The target was a PIN domain-containing protein from Methylococcaceae.

Target sequence: MPTSAEEQNTDQAVSVLRQVQSGQVTLVQPAHWLPEVVAVITRIRPEIAEPAIDYLTAMEIKVQQDADILKTAARLSQQFSHHLFDTLCHALAIHLNAVFVTADEKYYRKAETMGYIQLLSNWQ

Starting minibinder: QIYVVLYGGSNDDDEEDEEELEKELEKLVDQLEKAMKEGDVDEIFILFILIYIKASMFRNKRNQ

Predicted complex (target, then binder):
């Protein structure tokens, strides 16, 4: 039975995260990922927000952002007419010689010639 | 060692509306609360990232 694209993308994201948990790959995220998660929890279930923040900070997921990353993100945003917060992820990957794994097919098709990007559906 | 930056979202042309996205976020937060009560740190980690991924889809719709 075929599954929806969102269910397949969720399954693939979990597969990437299992590889992170086993130490096969290392996860790095842009700085804004934390406040985005906190904002959602606070809006939907405020009574667990403070304990959730304790878990978030204890995980010590690597975050990196500096002027060079921001400049690259801005150039990508202008070049591909795409939101800066999204192009921050690609810029981070470029500067770290890492892979930006994304479900955003339209951005991927625009930006694939820059490298450092892969569709989540193609993750092995 | 391979470094990855994970960002999901769906295709910008998806017809999924904000109401459906919000319901999906609610389910993930429900799952997060359960995982927190059980102390399942591995599940908590996964759910935080899935929430981030889904939230980015919501932001994209709001940013036009």
């Amino acid at each position: 039975m075929p599954t929806s694209a969102e269910e397949q993308n969720t399954d693939q994201a979990v597969s990437v995260l299992r590889q992170v948990q086993s130490g096969q790959v290392t996860l790095v995220q842009p700085a804004h990922w934390l406040p985005e998660v906190v904002a959602v929890i606070t809006r939907i279930r405020p009574e667990i927000a403070e304990p959730a923040i304790d878990y978030l900070t204890a995980m010590e997921i690597k975050v990196q952002q500096d002027a060079d990353i921001l400049k690259t993100a801005a150039r990508l945003s202008q070049q591909f007419s795409h939101h800066l917060f999204d192009t921050l992820c690609h810029a981070l990957a470029i500067h770290l010689n890492a892979v930006f794994v994304t479900a955003d097919e339209k951005y991927y098709r625009k930006a694939e010639t820059m490298g450092y990007i892969q569709l989540l559906s193609n993750w092995q | 060692q391979i470094y990855v930056v994970l960002y999901g979202g769906s295709n910008d042309d998806d017809e999924e509306d904000e109401e459906e996205l919000e319901k999906e976020l609610e389910k993930l937060v429900d799952q997060l609360e359960k995982a927190m009560k059980e102390g399942d740190v591995d599940e908590i980690f996964i759910l935080f990232i899935l929430i981030y991924i889904k939230a980015s889809m919501f932001r994209n719709k709001r940013n036009q």

Every structure and every verdict on binding here came from computer prediction, not from measurement.

When the first round introduced Y3H+V5A+D12P, what we saw was steady predicted binding. On the binder's strand, Ala5 gave up valine's contacts with the target's Cys89, Leu92, Ala93 and Phe100. Yet positions 3 and 5 kept their backbone hydrogen bonds to the target, which may have mattered more. The starting design remained the running best.

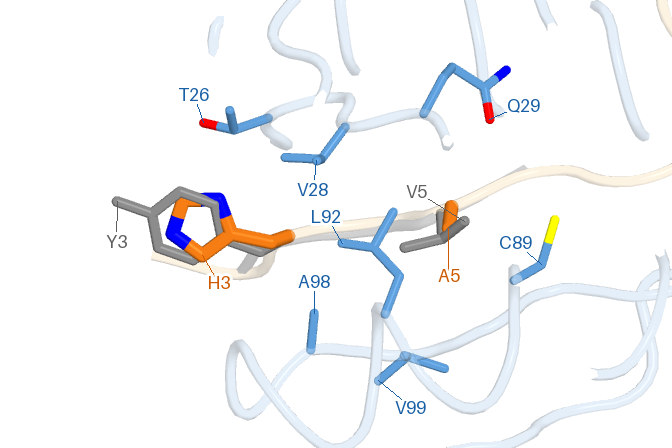
V5A and Y3H near the target's Thr26, Val28, Cys89 and Leu92, with old side chains gray, new ones orange and target residues blue. Dashes in these pictures mark polar contacts in a single prediction; the description keeps to bonds found in a majority of the models.

Introduced into that same binder, Y7K+E16N+E33I was a neutral change for predicted binding and was not kept. Binder Lys7 formed a salt bridge with the target's Asp86, while Ile33 lost one with the target's Arg45. Gains and losses may have cancelled.

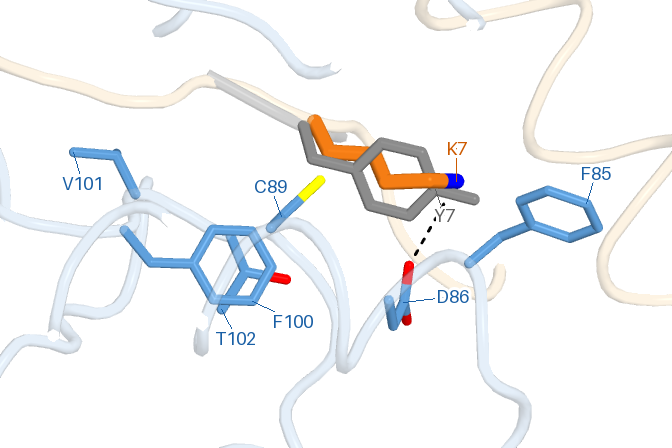
Y7K beside the target's Phe85, Asp86, Cys89 and Phe100.

If I had to sum up the prediction for Q1H+S10Y+D13E+N60S in a word, it would be neutral. The binder lost a hydrogen bond to the target's Thr26 and a salt bridge to its Lys106, but Ser60 preserved asparagine's hydrogen bond to the target's Asp86. Those lost links seemed dispensable, and the running best stood.

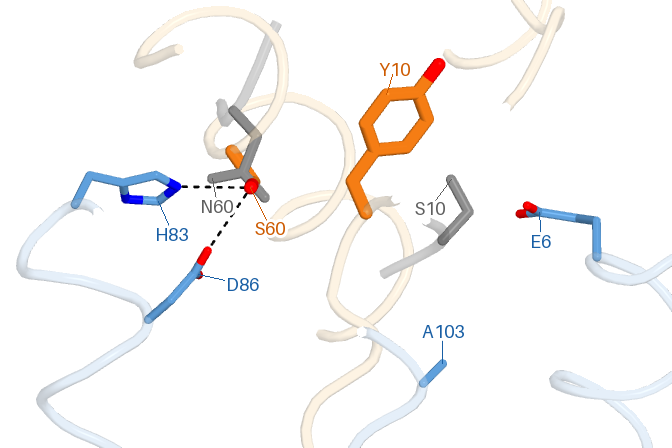
N60S and S10Y with the target's Glu6, His83, Asp86 and Ala103.

Swapping in I44G+I46R+N63T+Q64H left a weaker predicted binder, which was dropped. In the binder's second helix, Gly44 had no side chain to rest against the target's Tyr55. Arg46 reached the target's Val14 but lost isoleucine's contacts with Leu17 and Gln21. Thinning this largely hydrophobic contact was a plausible cause.

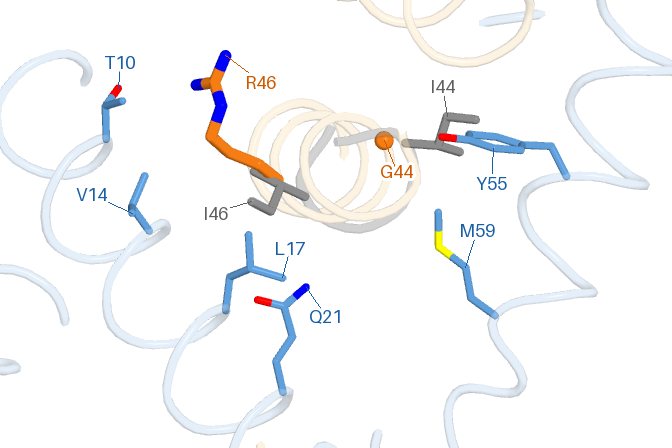
I46R and I44G facing the target's Val14, Leu17, Gln21 and Tyr55.

Seemingly, the E16V+E22R+Y52E variant's predicted affinity was about that of the running best, which stayed. Binder Glu52 lost tyrosine's hydrogen bond to the target's His32 and sat near the like charge of its Glu36, while Arg22 lost a salt bridge to the target's Arg43. Val16 removed a repulsion from the target's Glu6, but the contacts did not fully explain the tolerance.

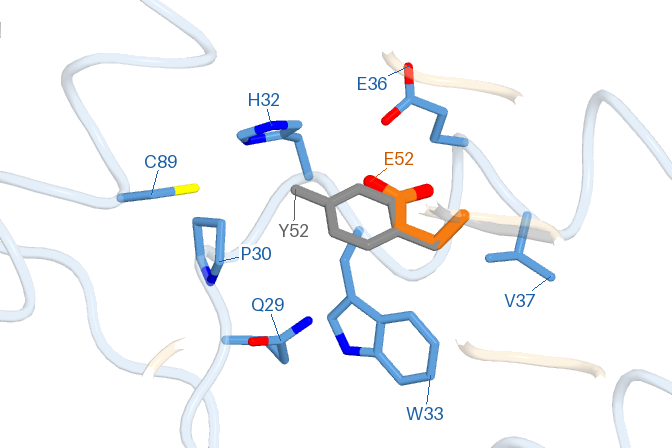
Y52E among the target's His32, Trp33, Glu36 and Val37.

With Q1H+Y3H+I49G+N60S introduced, what we saw was steady computed binding, and nothing was carried forward. Binder Ile49 had nestled against the target's Leu17, Leu27 and Trp33, whereas glycine only grazed Leu17. Apparently that space could be left empty at little cost.

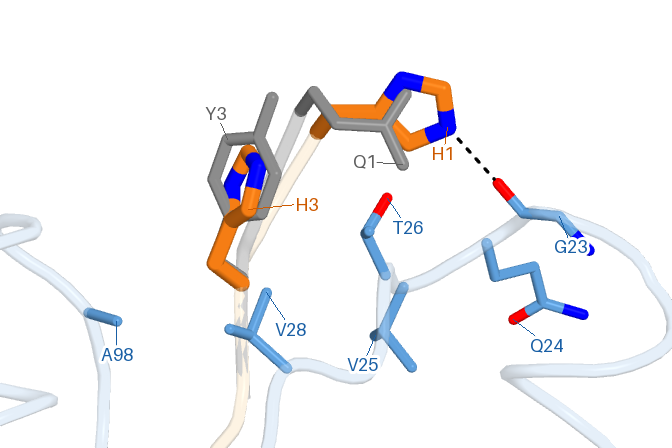
Y3H and Q1H alongside the target's Val25, Thr26, Val28 and Ala98.

Introduced next, I51M+S56Q+R59Y+N60F was a setback for predicted binding and was discarded. Binder Met51 shifted from the target's Val37 and Val40 to its Ile41. The aromatic rings at 59 and 60 gave up a salt bridge to the target's Glu36 and a hydrogen bond to its Asp86, probably a poor trade beside two acidic groups.

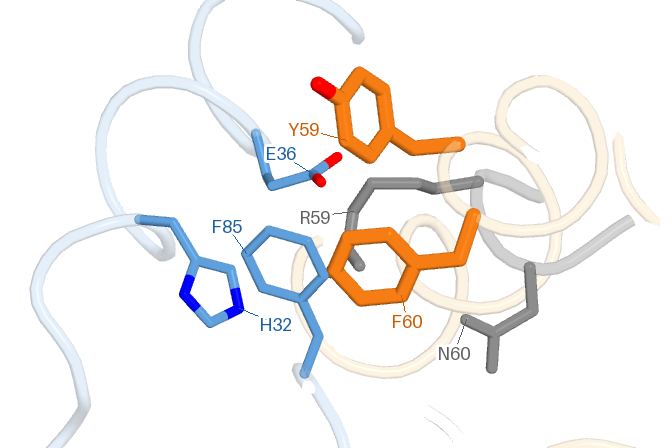
N60F and R59Y near the target's His32, Glu36 and Phe85, with the old binder laid onto the new pose.

In a word, the prediction for D30P+E33F+F48L+I51F was worse, so the running best held. Binder positions 30 and 33 both lost salt bridges to the target's Arg45, and proline may have strained the first helix. Leu48 no longer reached the target's Val37, Ile41 or Tyr55, and Phe51 merely brushed the valines that isoleucine had fitted. Any of these could have contributed.

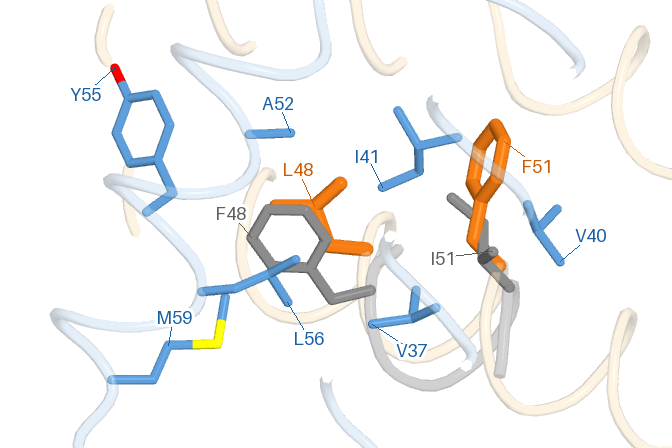
F48L and I51F opposite the target's Val37, Val40, Ile41, Tyr55 and Met59.

Swapping in Q1H+Y3H+L21I left an equally good predicted binder, which was not adopted. Binder His1 still hydrogen-bonded to the target's Thr26, His3 kept its backbone pairing with the target's Val99, and position 21 made no lasting contact either way.

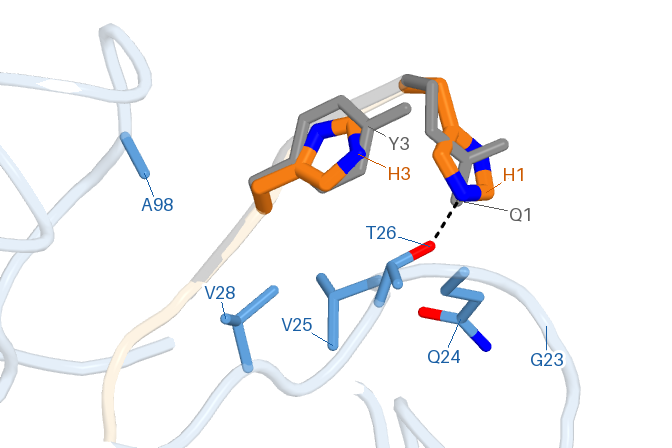
Y3H and Q1H next to the target's Gly23, Thr26, Val28 and Ala98.

The V5A+Y7Q+D42E+M57R variant's modelled affinity seemed level with the running best, which stayed. Binder Ala5 again shed its hydrophobic contacts. A hydrogen bond from Gln7 to the target's Asp86 and a salt bridge from Arg57 to the target's Glu6 may have compensated.

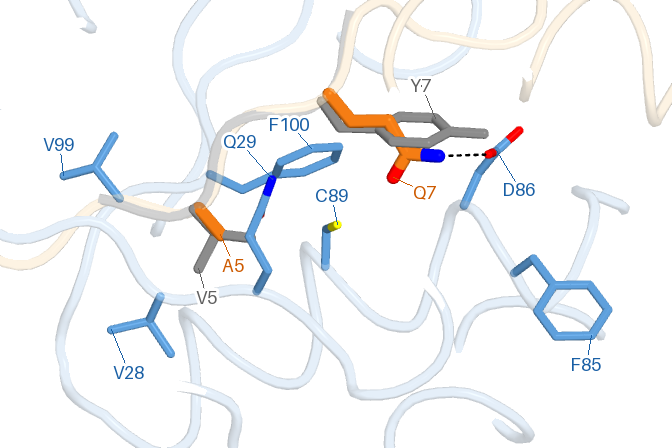
Y7Q and V5A with the target's Val28, Asp86, Cys89 and Phe100.

When Y3Q+E26V+V29D came in, what we saw was far looser predicted binding, and the set was rejected. Binder Gln3 gained a hydrogen bond to the target's Lys62, but Val26 nearly lost touch with the target's Ile44. Binder Asp29 put a carboxylate against that same isoleucine without forming a salt bridge to neighboring Arg45. I suspect this charge on a greasy surface, though it was never tested alone.

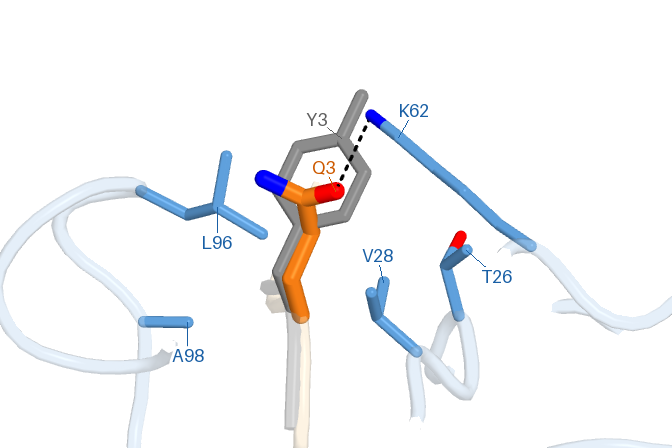
Y3Q near the target's Thr26, Val28, Lys62 and Ala98.

Introduced into the running best, G9F+D42N+I44V was neutral for predicted binding and was set aside. The binder's Asn42 and Val44 preserved the contacts with the target's Gln21 and Tyr55, respectively. Phe9 reached from a loop to the target's Asn9, Ala13, Ala103 and Leu120, but the added contact brought no evident reward.

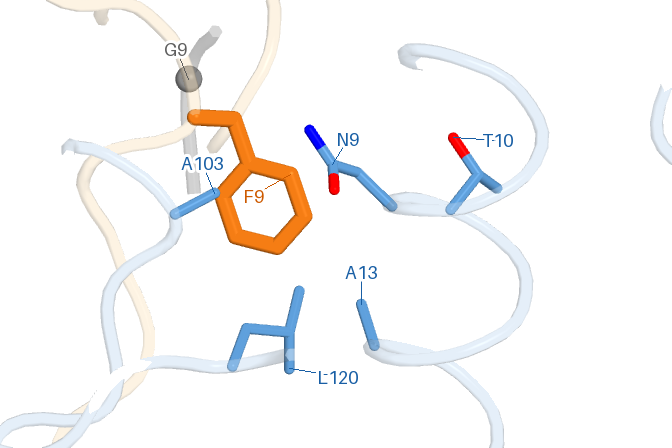
G9F beside the target's Asn9, Ala13, Ala103 and Leu120.

My one-word summary of the prediction for Y3R+L25E+D42S would be neutral, leaving the running best unchanged. Binder Arg3 hydrogen-bonded to the backbone of the target's Leu96 but approached its positive Lys62. Binder Glu25 kept touching the target's Val40 and paired with its Arg43, so this new charge had a partner.

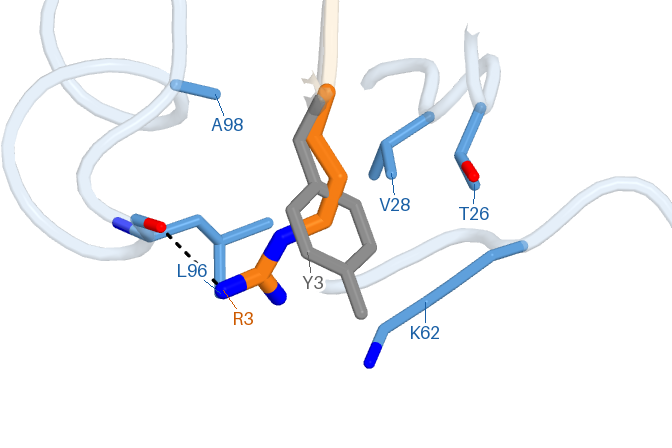
Y3R with the target's Thr26, Lys62, Leu96 and Ala98.

Swapping in L32M+I46Y+I49E left a far weaker predicted binder, which was dropped. Binder Met32 lost the target's Ile41, and Tyr46 lost its Leu17 and Gln21. Binder Glu49 hydrogen-bonded to the target's Gln29 and Trp33, but lay against its Leu17 and Leu27. Since glycine had been tolerated at 49, burying a charge seemed a likelier problem there than losing isoleucine.

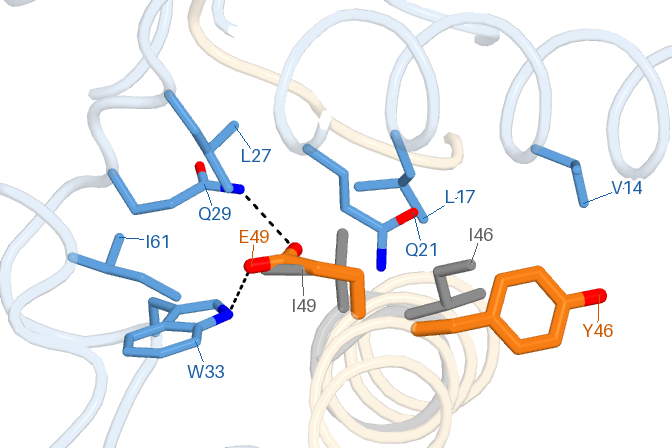
I49E and I46Y among the target's Val14, Leu17, Leu27, Gln29 and Trp33.

Seemingly, the I2L+E22D+D42N variant matched the running best in predicted affinity, and it was not kept. These conservative edits preserved the binder's contacts with the target's Val25, Arg43 and Gln21, respectively.

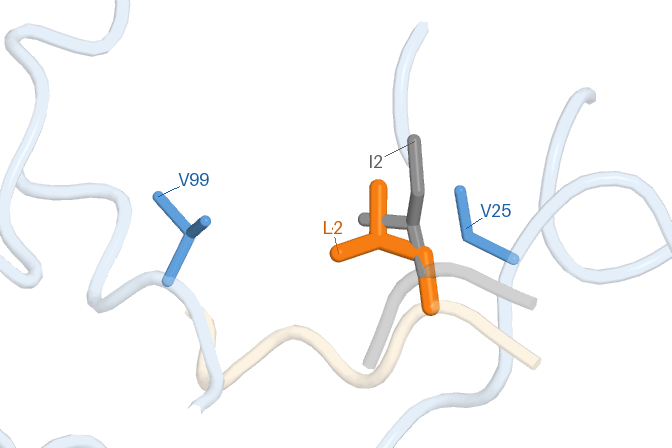
I2L beside the target's Val25 and Val99.

When Y7E+D14V+E24Q came in, what we saw was tighter predicted binding, and this became the running best. Binder Gln24 removed a negative charge near the target's Glu6, and binder Glu16 no longer sat close to that residue either. Val14 made no lasting contact. Glu7 still touched the target's Cys89 and Phe100 but approached its acidic Asp86, so the contacts explained the gain only partly.

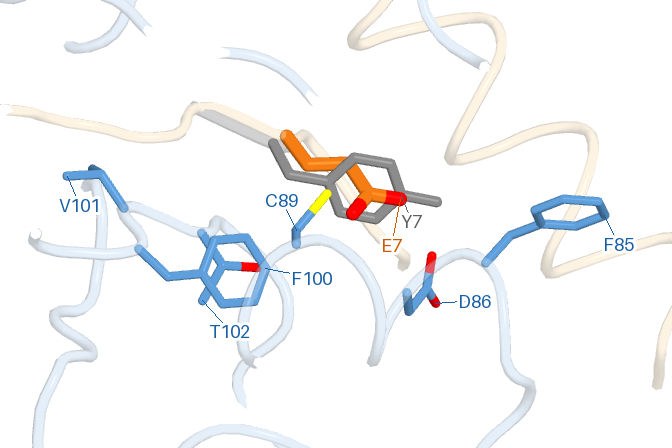
Y7E near the target's Phe85, Asp86, Cys89 and Phe100.

Introduced into this new binder, Y3Q+S10Y+D13K+N60A was an improvement for predicted binding and was carried forward. Binder Asp13 had sat near the target's Glu105, and lysine turned that repulsion into a salt bridge. Gln3 hydrogen-bonded to the target's Lys62 and Leu96 backbone, and Tyr10's backbone bonded to the target's Asp104. Together these perhaps outweighed Ala60's lost hydrogen bond to the target's Asp86. Y3Q's presence here also pointed the earlier large drop toward positions 26 and 29.

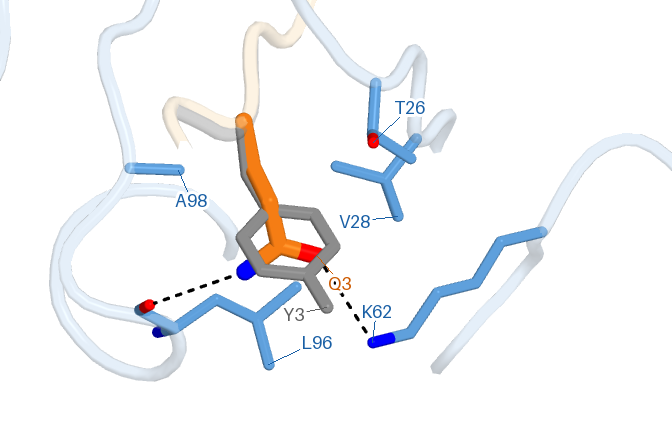
Y3Q with the target's Thr26, Lys62, Leu96 and Ala98.

Summed up in a word, the prediction for G8K+F48L+I49N was worse, and the running best stayed. Binder Lys8 kept its backbone bond to the target's Ala103, but Leu48 lost the target's Ile41, Ala52 and Tyr55, and Asn49 lost its Leu27 and Trp33. A smaller side chain and a polar one together probably suited this hydrophobic surface poorly.

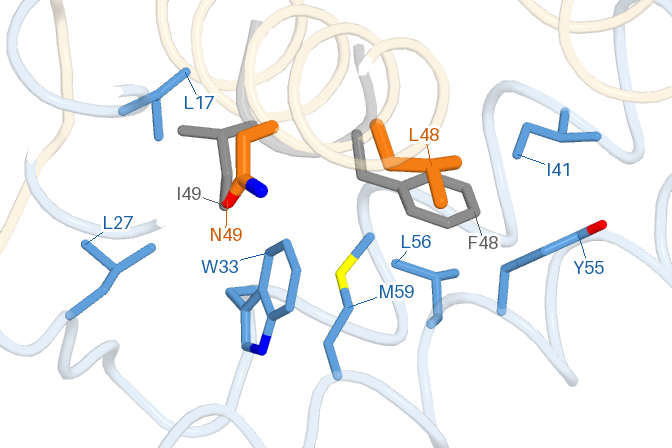
F48L and I49N facing the target's Leu17, Leu27, Trp33, Ile41 and Tyr55.

Swapping in V4F+E26L+M57I left a weaker predicted binder, also discarded. Binder Val4 had fitted among the target's Val25, Leu27, Val101 and Trp123, with backbone bonds to Thr26 and Val28. Phenylalanine lost all of these, suggesting that its bulk disturbed the strand pairing. Binder Leu26 still touched the target's Ile44.

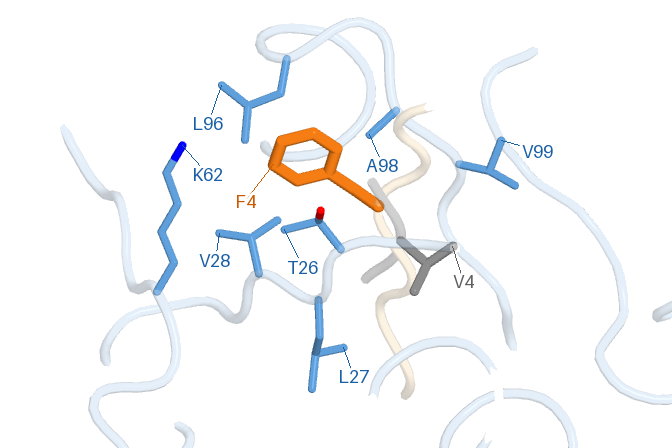
V4F near the target's Thr26, Leu27, Val28 and Val99.

The best design overall carried Y3Q+Y7E+S10Y+D13K+D14V+E24Q+N60A, with a confidently modelled interface and better predicted binding than the start.

Final sequence: QIQVVLEGGYNDKVEEDEEELEKQLEKLVDQLEKAMKEGDVDEIFILFILIYIKASMFRAKRNQ

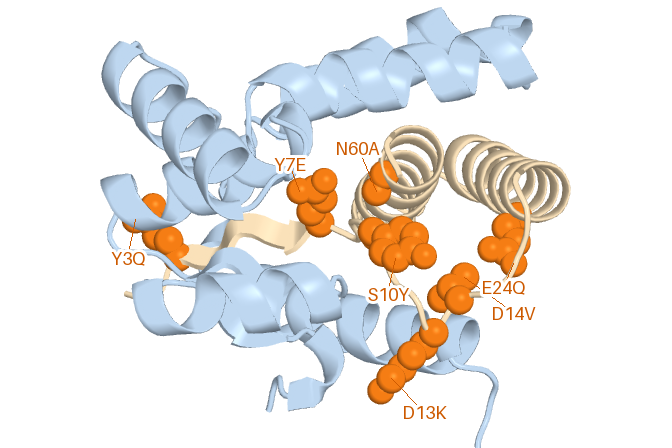
The whole final complex, with the target pale blue, the binder pale orange and side chains that differ from the start as orange spheres.

So what did this target want? Because edits came in groups, each assignment is an inference. The predictions favored a binder strand paired by its backbone with the target's Thr26, Val28, Val99 and Val101, with a compact valine at binder position 4 and more freedom at 3, 5 and 7. In the second helix, they favored branched hydrophobic side chains at 44, 46 and 51, and a large aromatic at 48, beside the never-edited Phe45. In the first helix, they favored keeping Val29 and Leu32 against the target's Ile44 and Ile41.

Around that core, the predictions favored a positive binder residue 13 near the target's Glu105, a neutral 24 near its Glu6, a hydrogen-bonding 3 near its Lys62, and keeping Arg59 opposite its Glu36. The things to avoid were bulk at binder position 4, aromatics at 59 and 60, a smaller side chain at 48, and charged or polar groups on the hydrophobic contacts at 29, 46 and 49.